Nanobody design against pyroglutamyl-peptidase I

Target, pyroglutamyl-peptidase I from Bacillales: MEKLLLTGFEPFLSNPINPTMEVVQALNGKSIGQYEIIGHVLSVDFAKAPEQFLALVEEVKPTIIVSLGLAAGITKISPERVALNVKDGEKDNAGNAFEDAPIKEDGDVAYLSTLPIRKIVNRLNSAGYPTAISNSAGTYLCNNIMYEGLYYAAKNEAIRAAGFIHIPASFELAIEHGRIPGWSMRDLTAAIELALDVCVGKNAG

Starting nanobody, numbered sequentially along the chain: DVQLQASGGGSVQAGGSLRLSCVASQNISDIFIFGWYRQVPGSQRERVALIQEDFGAYAGSVEGRFTISRDNAKNSIYLQMNNLKPEDSAVYYCRAQDSDVYWGQGTQVTVSS

Modelled complex:
């Protein structure tokens, strides 16, 4: 059975919950076609998360990598088109911050997602889940993990596709924040499961 | 299933140009991603260029020298290779990707110094 690696993130210090963690936990171990979903939650830590992610890729040996991140304040499921070779942004959970630093000194400036992001958008919108391609994943941990996955996949043909999807806040998180839009966890999970179904395609072998 | 046929390889001196063609057996209008990969003996295939719709991205080693393009009317994907270097010598493969992945057969490019 082929493996689809699905990653999410632990909660941030100011956010007691992270809907990507719940989605990953709900889908872990499920099968879609010839694929088993292998779900893992990554630390919000610029030093640890890339190491955890790459170690996990090496251990699982996935054919498809889908990474999830929370973008509090967005209203739509947002497959990301591009990852930039830049770390620049806010403090992580360990207090680290970077400014204009490369992710990989020897890496390309950018990598495009190899997920079928247009098909994901069309399928999810047809099913009633607002979805649109995002052209910037930012320059912090979400972008960093997306870049790491695409960098690895560009050098490892066994990985058929890799990419990143930002999701809106859950209702529970929206209540905690008070001024951001939310989705039900049921809809977030169903939308991502449908996105994974699109990624798997007819037959992966 | 999409079948891909790559052609246009050959021998050229450094500084020369070649244009690779990849013809698909079926209509390619609905295929979102195409790529060109290359392989030297003993190594895995590495991605050289990727085109998502009409938006292209390139490996740093070929940036500014290679151009990927698609012509949906001819069911074809092209790789224009300019200012070729000996290190560009490899077997080149086209790849089509949507939810499934399809590879073409390779075409040899040899660049002599």
């Amino acid at each position: 059975m082929e493996k689809l690696l699905l990653t999410g993130f632990e909660p941030f210090l100011s956010n007691p919950i992270n809907p990507t963690m719940e989605v990953v936990q709900a889908l872990n171990g499920k099968s879609i076609g010839q694929y088993e979903i292998i779900g893992h939650v990554l630390s919000v830590d610029f030093a640890k998360a890339p190491e955890q992610f790459l170690a996990l890729v090496e251990e699982v040996k996935p054919t498809i990598i889908v990474s999830l991140g929370l973008a509090a304040g967005i209203t739509k499921i947002s497959p990301e088109r591009v990852a930039l070779n830049v770390k620049d942004g806010e403090k992580d959970n360990a207090g680290n911050a970077f400014e204009d630093a490369p992710i990989k000194e020897d890496g390309d400036v950018a990598y495009l997602s190899t997920l079928p992001i247009r098909k994901i958008v069309n399928r999810l919108n047809s099913a009633g889940y607002p979805t649109a391609i995002s052209n910037s994943a930012g320059t912090y941990l979400c972008n960093n993990i997306m870049y790491e996955g695409l960098y690895y996949a560009a050098k490892n043909e066994a990985i058929r596709a890799a990419g990143f999807i930002h999701i809106p806040a859950s209702f529970e998180l929206a209540i905690e924040h008070g001024r951001i839009p939310g989705w039900s966890m049921r809809d977030l999970t169903a939308a991502i499961e449908l996105a994974l179904d699109v990624c798997v395609g007819k037959n992966a072998g | 299933d999409v079948q891909l046929q790559a052609s246009g390889g050959g021998s050229v001196q450094a500084g020369g140009s070649l244009r690779l063609s990849c013809v698909a057996s079926q209509n390619i209008s609905d295929i979102f991603i195409f790529g060109w990969y290359r392989q030297v003996p003993g190594s895995q295939r590495e991605r050289v260029a990727l085109i998502q719709e009409d938006f292209g991205a390139y490996a740093g080693s070929v940036e500014g020298r290679f151009t990927i393009s698609r012509d949906n009317a001819k069911n074809s994907i092209y790789l224009q290779m300019n200012n070729l270097k000996p290190e560009d010598s490899a077997v080149y493969y086209c790849r089509a990707q949507d939810s499934d992945v399809y590879w073409g057969q390779g075409t040899q490019v040899t660049v002599s110094s």

Nothing here has been tested at the bench: all structures and effects on binding are computed predictions.

1. The first candidate changes the binder's phenylalanine 32 to aspartate, glutamine 52 to tyrosine and alanine 59 to lysine. Phe32 rests against target Ile117 and Arg118, Gln52 hydrogen-bonds to target Arg81 and the Ser113 backbone, and Ala59 grazes target Asp108. The combination is predicted to be strongly deleterious, so the starting sequence remains the working design. No reliable binding mode emerges, and no single mutation can be blamed.

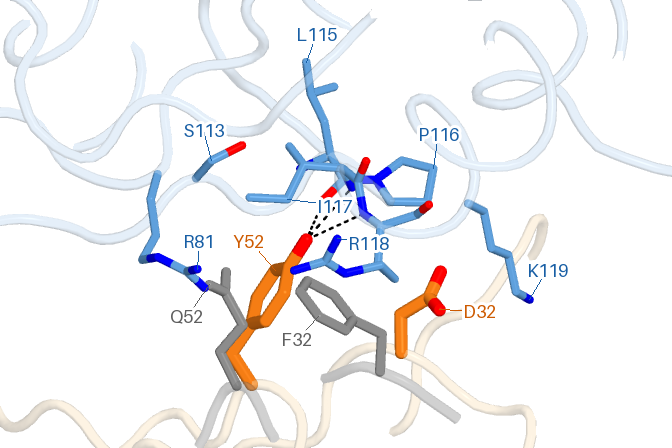
Glutamine 52 to tyrosine and phenylalanine 32 to aspartate near target Arg81 and Ile117, with old side chains gray, new ones orange and target residues blue. Dashes in these pictures mark polar contacts in a single prediction; a bond that most other predictions lack is treated as absent in the text.

2. This candidate changes phenylalanine 32 to tyrosine, isoleucine 33 to leucine and glutamine 97 to asparagine. In CDR1, Phe32 meets target Ile117 and Arg118 and Ile33 meets target Thr114; in CDR3, Gln97 hydrogen-bonds to the target backbone at Thr114 and Arg160. Predicted to be beneficial, all three enter the working design. Tyr32 hydrogen-bonds to the target's Thr114 backbone and lies against Leu115 and Pro116, while Leu33 keeps the Thr114 contact and Asn97 the Arg160 bond. Binder Gln52 trades its bonds for one to the target's Leu115 backbone, and binder Asp30 and Arg47 reach target Lys119 and Ala154, respectively. The added hydroxyl may help, though its effect is not isolated.

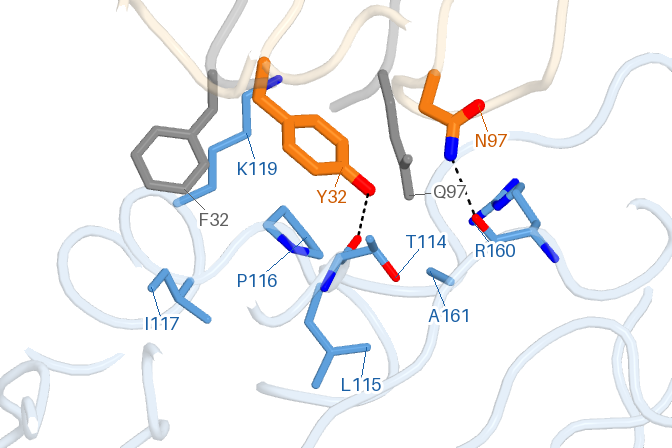
Phenylalanine 32 to tyrosine and glutamine 97 to asparagine, with target Thr114, Pro116 and Arg160.

3. Alanine 57 to glycine removes a CDR2 methyl group that sits against target Leu112. The mutation is predicted to be beneficial and is kept. Gly57 only brushes Leu112, but binder Gln52 regains its hydrogen bond to the target's Ser113 backbone. Glycine's small size or flexibility may let the loop settle better.

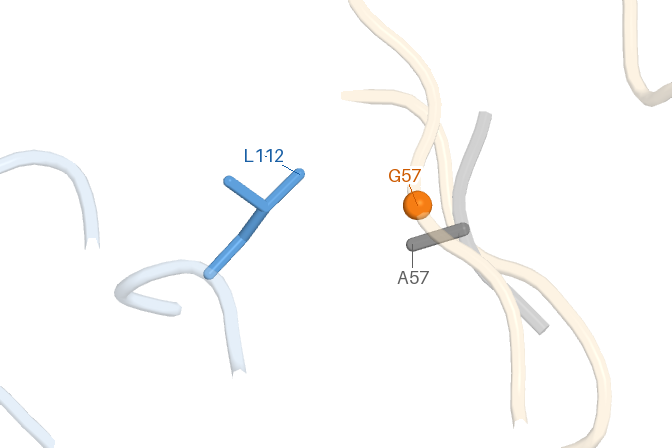
Alanine 57 to glycine, beside target Leu112.

4. Tyrosine 32 to lysine replaces the residue that bonds to the target's Thr114 backbone and covers Leu115 and Pro116. The predicted effect is strongly deleterious, and tyrosine stays. The binder cannot be placed with confidence. A flexible cation probably substitutes poorly for the ring, especially near target Lys119.

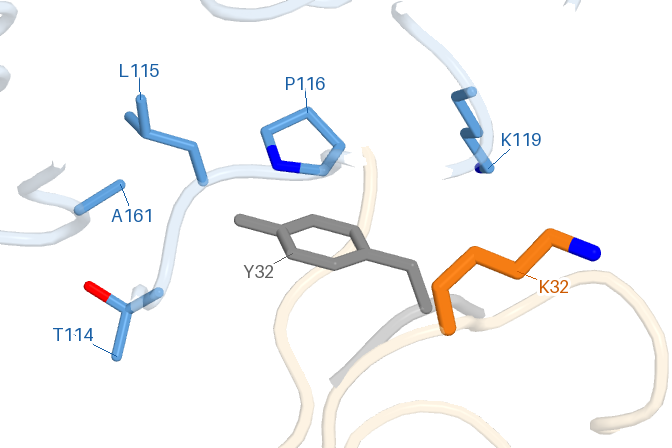
Tyrosine 32 to lysine, overlaid on the earlier design's pose, with target Thr114, Pro116 and Lys119.

5. Glutamine 52 to asparagine shortens a CDR2 residue that hydrogen-bonds to the target backbone at Ser113 and Leu115. This is predicted to be beneficial and joins the working design. Asn52 keeps those bonds, while binder Tyr32 and Glu53 settle against target Thr114 and Arg118, respectively. A backbone bond to target Arg160 passes from binder Ser99 to Asp98. The shorter amide may draw the surfaces closer and lose less freedom on binding.

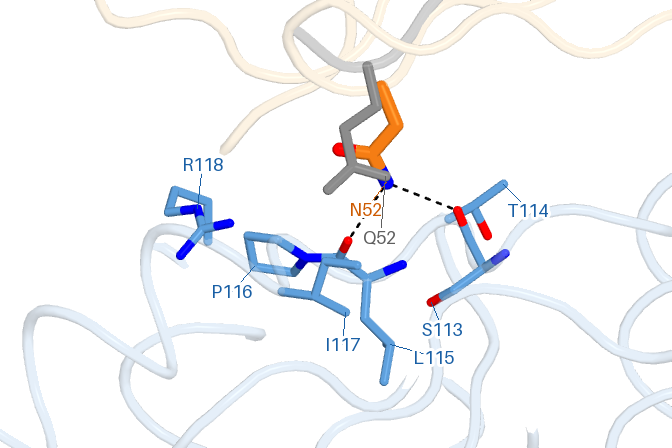
Glutamine 52 to asparagine, with target Ser113, Leu115 and Arg118.

6. Phenylalanine 55 to aspartate puts an acid where a CDR2 ring leans on target Arg81 and Leu112. A strongly deleterious effect is predicted, and the candidate is dropped. There is no trustworthy complex to inspect, but losing the ring's nonpolar surface may be too costly in this version of the loop.

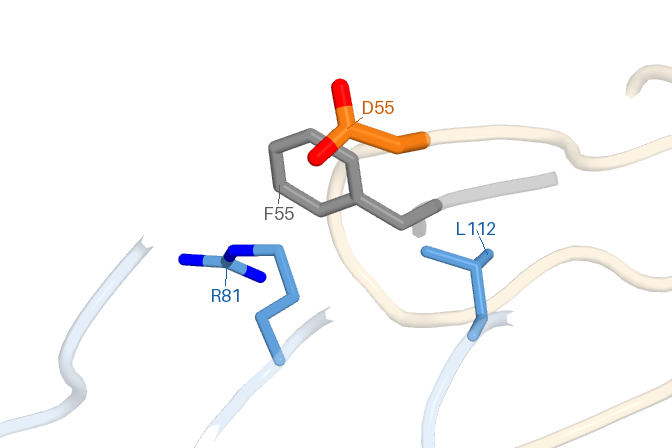
Phenylalanine 55 to aspartate, beside target Arg81 and Leu112.

7. Asparagine 52 to glutamine comes with glycine 56 to proline and glycine 57 to alanine. Asn52 bonds to the target backbone at Ser113 and Leu115, and both glycines skim target Leu112. The set is predicted to be deleterious and is not kept. Gln52 holds the same bonds, Pro56 hardly meets Leu112, and Ala57 rests against it. Undoing two favorable mutations probably contributes; the proline's share is unknown.

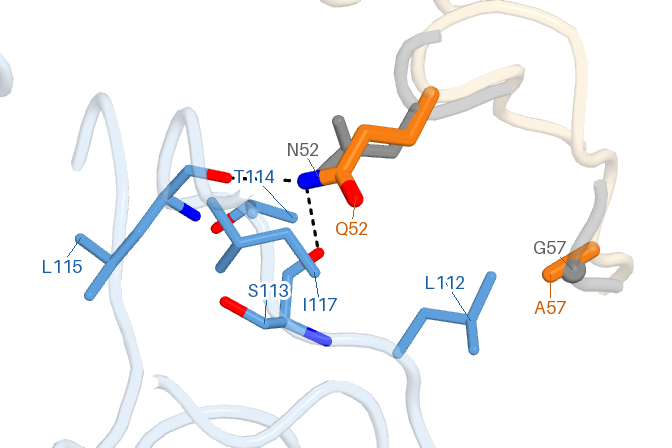
Asparagine 52 to glutamine and glycine 57 to alanine, with target Leu112, Ser113 and Leu115.

8. Here the mutations are tyrosine 32 to tryptophan, asparagine 97 to tyrosine and aspartate 98 to threonine. Tyr32 lies along target Thr114 to Pro116, while Asn97 and the Asp98 backbone hydrogen-bond to target Arg160. Together they are predicted to be strongly deleterious, and none is retained. No dependable binding mode is found. The larger rings may crowd the interface, but their effects cannot be separated.

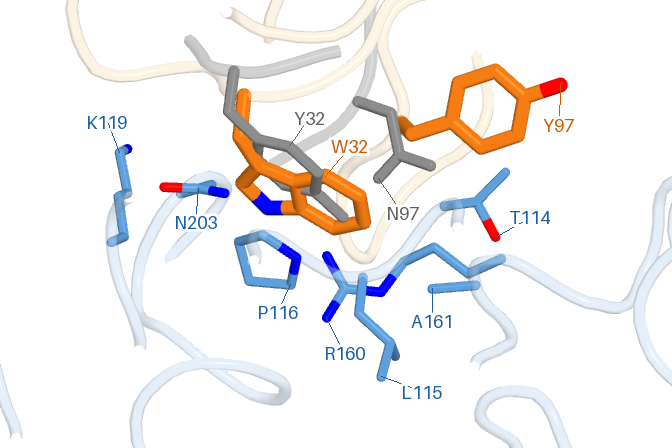
Tyrosine 32 to tryptophan and asparagine 97 to tyrosine, with target Thr114, Pro116 and Arg160.

9. Tyrosine 32 to histidine swaps the ring that bonds to the target's Thr114 backbone and contacts Thr114, Leu115 and Pro116. The prediction is strongly deleterious, leaving the working design unchanged. The binder's placement becomes uncertain. Smaller and more polar, histidine may be unable to supply both tyrosine's reach and its packing.

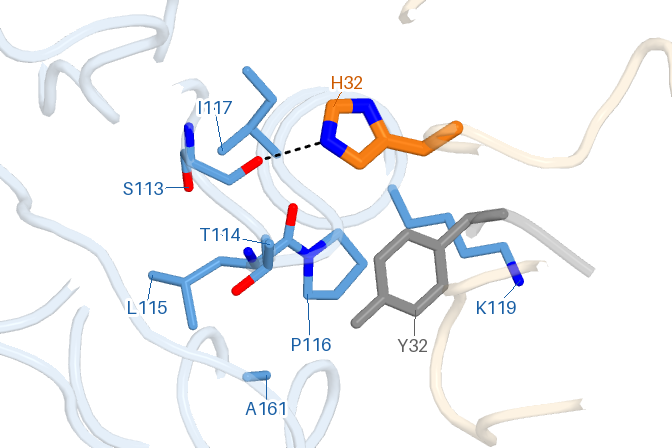
Tyrosine 32 to histidine, with target Thr114, Leu115 and Pro116.

10. This candidate combines leucine 33 to alanine, glycine 57 to leucine and asparagine 97 to glutamine. Leu33 sits on target Thr114, Gly57 grazes target Leu112, and Asn97 lies against target Arg160 and bonds to its backbone. It is predicted to be strongly deleterious and is set aside. Without a credible complex, lost packing at 33 and added bulk at 57 are only possible causes.

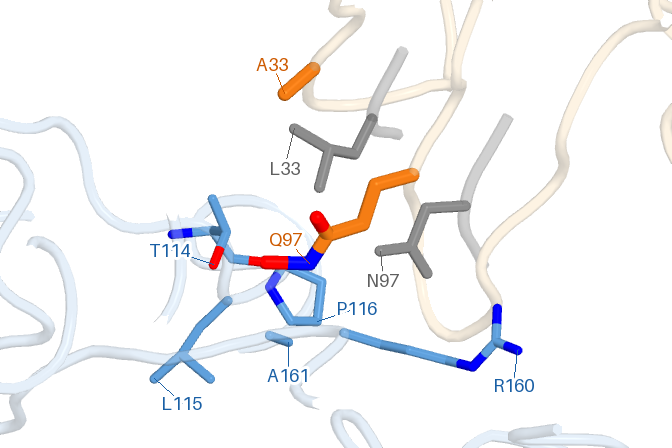
Asparagine 97 to glutamine and leucine 33 to alanine, with target Thr114 and Arg160.

11. Three CDR2 mutations come together: glutamate 53 to aspartate, phenylalanine 55 to aspartate and glycine 56 to isoleucine. Glu53 contacts target Arg118, Phe55 leans on target Arg81 and Leu112, and Gly56 skims Leu112. The result is predicted to be beneficial and becomes the working design. Asp55 keeps the ring's partners and adds a salt bridge to Arg81, while Asp53 and Ile56 touch the target only lightly. Binder Arg47 and Arg95 gain hydrogen bonds to the target backbone at Ala154 and Ile159, respectively. Since Asp55 alone fares badly in candidate 6, one or both neighboring mutations may reshape the loop to accommodate it.

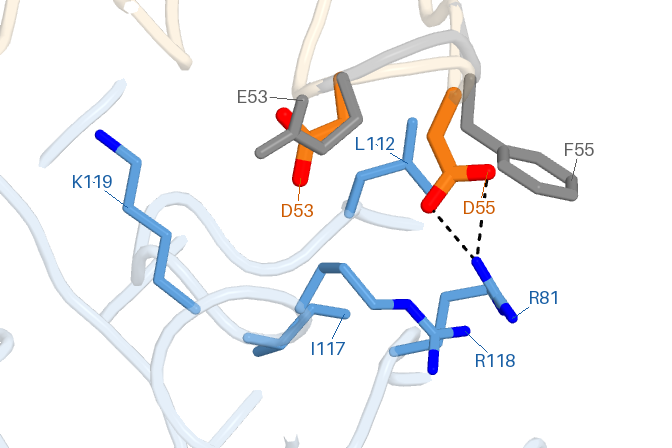
Phenylalanine 55 to aspartate and glutamate 53 to aspartate, with target Arg81, Leu112 and Arg118.

12. Alanine 59 to arginine introduces a positive charge at a position that grazes target Asp108. The mutation is predicted to be about neutral, so alanine stays. Arg59 makes the same faint contact and forms no salt bridge, suggesting that this side chain contributes little.

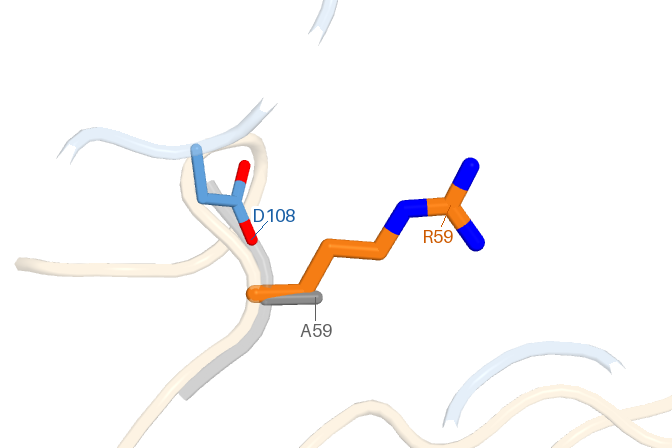
Alanine 59 to arginine, beside target Asp108.

13. Tyrosine 32 to leucine exchanges the ring lying on target Leu115 and Pro116, and bonding to the Thr114 backbone, for an aliphatic group. Predicted to be deleterious, it is not kept. Leu32 contacts target Lys119 instead; binder Asp30 loses its bond to that lysine, and binder Leu50 leaves target Leu112. Hydrophobicity alone seems insufficient here.

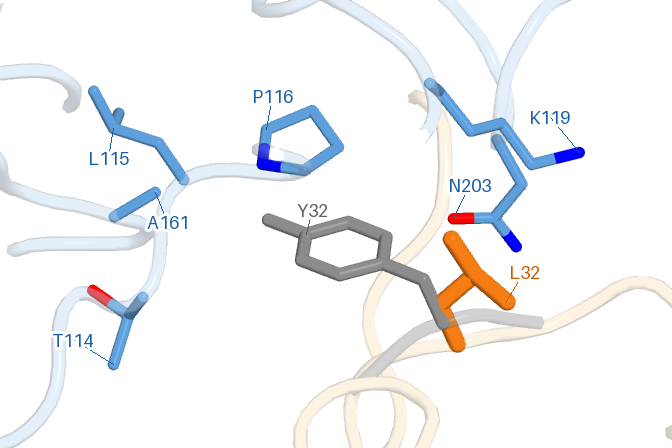
Tyrosine 32 to leucine, with target Thr114, Pro116 and Lys119.

14. Asparagine 52 to glutamine, now on its own, lengthens the residue bonded to the target backbone at Ser113 and Leu115. The effect is predicted to be deleterious, and asparagine remains. Gln52 bonds to the target backbone at Leu115 and Ile117. Although CDR3 gains hydrogen bonds elsewhere, the longer amide appears to fit this stretch less well, in agreement with candidate 5.

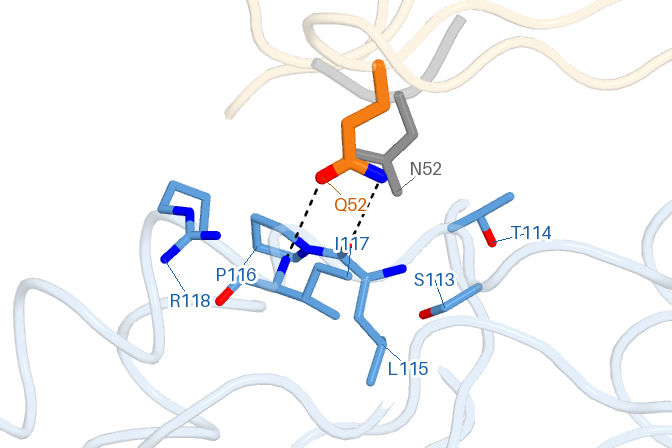
Asparagine 52 to glutamine, with target Ser113, Leu115 and Ile117.

15. Leucine 33 to threonine alters the side chain resting on target Thr114. This candidate is predicted to be strongly deleterious and is discarded. It yields no reliable complex. Because isoleucine and leucine both make the contact, threonine may be too small or too polar.

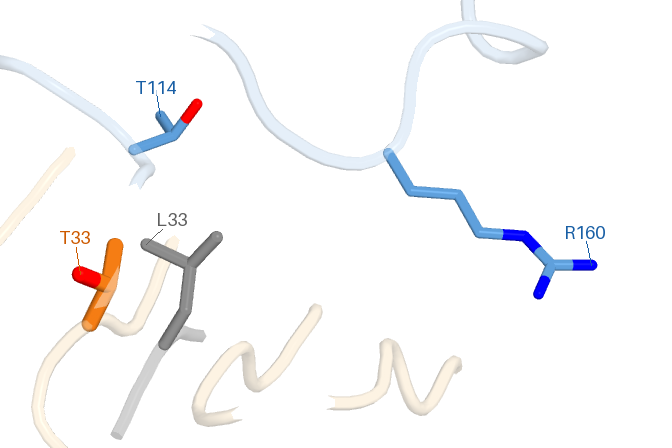
Leucine 33 to threonine, with target Thr114 and Arg160.

16. Aspartate 30 to asparagine is combined with aspartate 55 to leucine and asparagine 97 to glutamine. The Asp30 backbone bonds to target Lys119, Asp55 pairs with target Arg81 and touches Leu112, and Asn97 engages target Arg160. The predicted outcome is strongly deleterious, and the working design stands. Asn30 and Gln97 preserve their contacts. Leu55 still meets Arg81 but loses the salt bridge and the Leu112 contact, and binder Arg95 loses its bond to target Ile159. Removing two acids near basic target residues is a plausible cause, though no mutation is isolated.

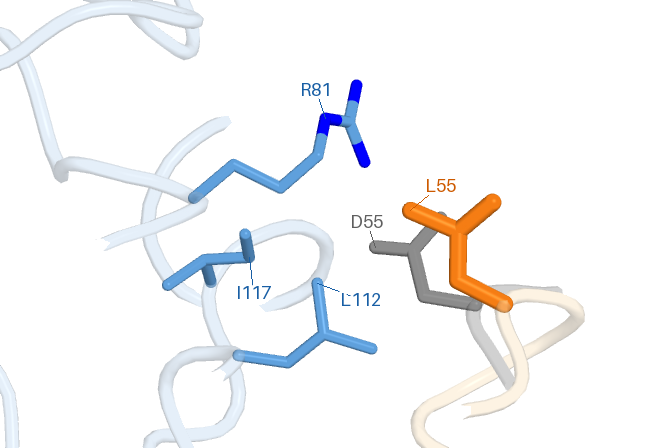
Aspartate 55 to leucine, with target Arg81, Leu112 and Ile117.

17. Tyrosine 32 to aspartate places a short acid where the ring engages target Thr114, Leu115 and Pro116. A deleterious effect is predicted, so tyrosine is retained. Asp32 forms a salt bridge with target Lys119, while binder Leu50 loses contact with target Leu112. The new charge pair apparently cannot repay the lost packing and backbone bond.

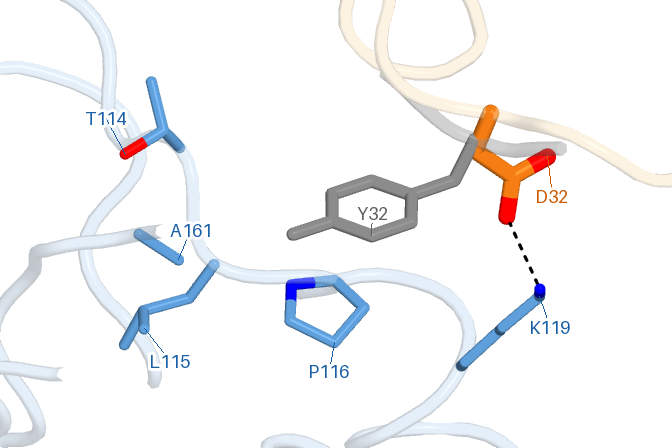
Tyrosine 32 to aspartate, with target Thr114, Pro116 and Lys119.

18. Tyrosine 58 to asparagine changes a CDR2 residue in light contact with target Asp108. It is predicted to be strongly deleterious and is not adopted. Asn58 grazes target Leu112. Binder Arg47 and Asn52 lose their bonds to target Ala154 and Ser113, respectively, and binder Leu50 comes off Leu112. These scattered losses suggest that Tyr58 supports the shape of the binding surface.

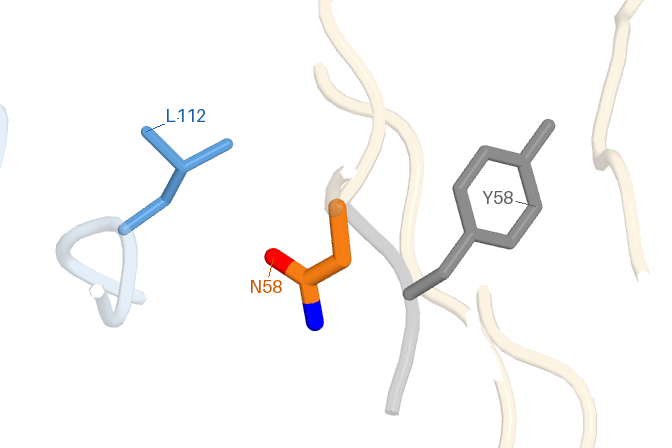
Tyrosine 58 to asparagine, beside target Leu112.

The best design is candidate 11, which is predicted to be far better than the start. It carries Tyr32, Leu33, Asn52, Asp53, Asp55, Ile56, Gly57 and Asn97, and its interface is modelled with confidence.

Final sequence: DVQLQASGGGSVQAGGSLRLSCVASQNISDIYLFGWYRQVPGSQRERVALINDDDIGYAGSVEGRFTISRDNAKNSIYLQMNNLKPEDSAVYYCRANDSDVYWGQGTQVTVSS

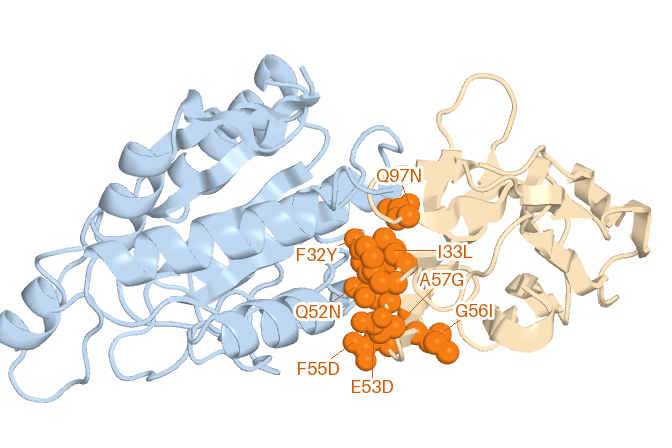
The final complex, with the target pale blue, the binder pale orange and side chains that differ from the start as orange spheres.

The predictions favor a binder that follows target Leu112 to Pro116, hydrogen-bonding to the backbone while covering the side chains. On the binder, that means tyrosine at 32, a sizeable aliphatic residue such as leucine at 33, the short amide of asparagine at 52, and Leu50 against target Leu112. Glycine is preferred at 57, and tyrosine at 58 despite its slight contact. Aspartate at 55 pairs with target Arg81, but is favored only in the company of Asp53 and Ile56. Around this core, binder Asn97, Ser99 and Val101 hold target Arg160, while framework Arg45 and Arg47 engage target Glu157 and Ala154.

The predictions argue against replacing Tyr32, putting threonine at 33, lengthening residue 52 or shrinking Tyr58. They also give little support to adding a charge merely because an opposite one lies nearby: as single mutations, Arg59 is about neutral, Asp32 deleterious and Asp55 strongly deleterious.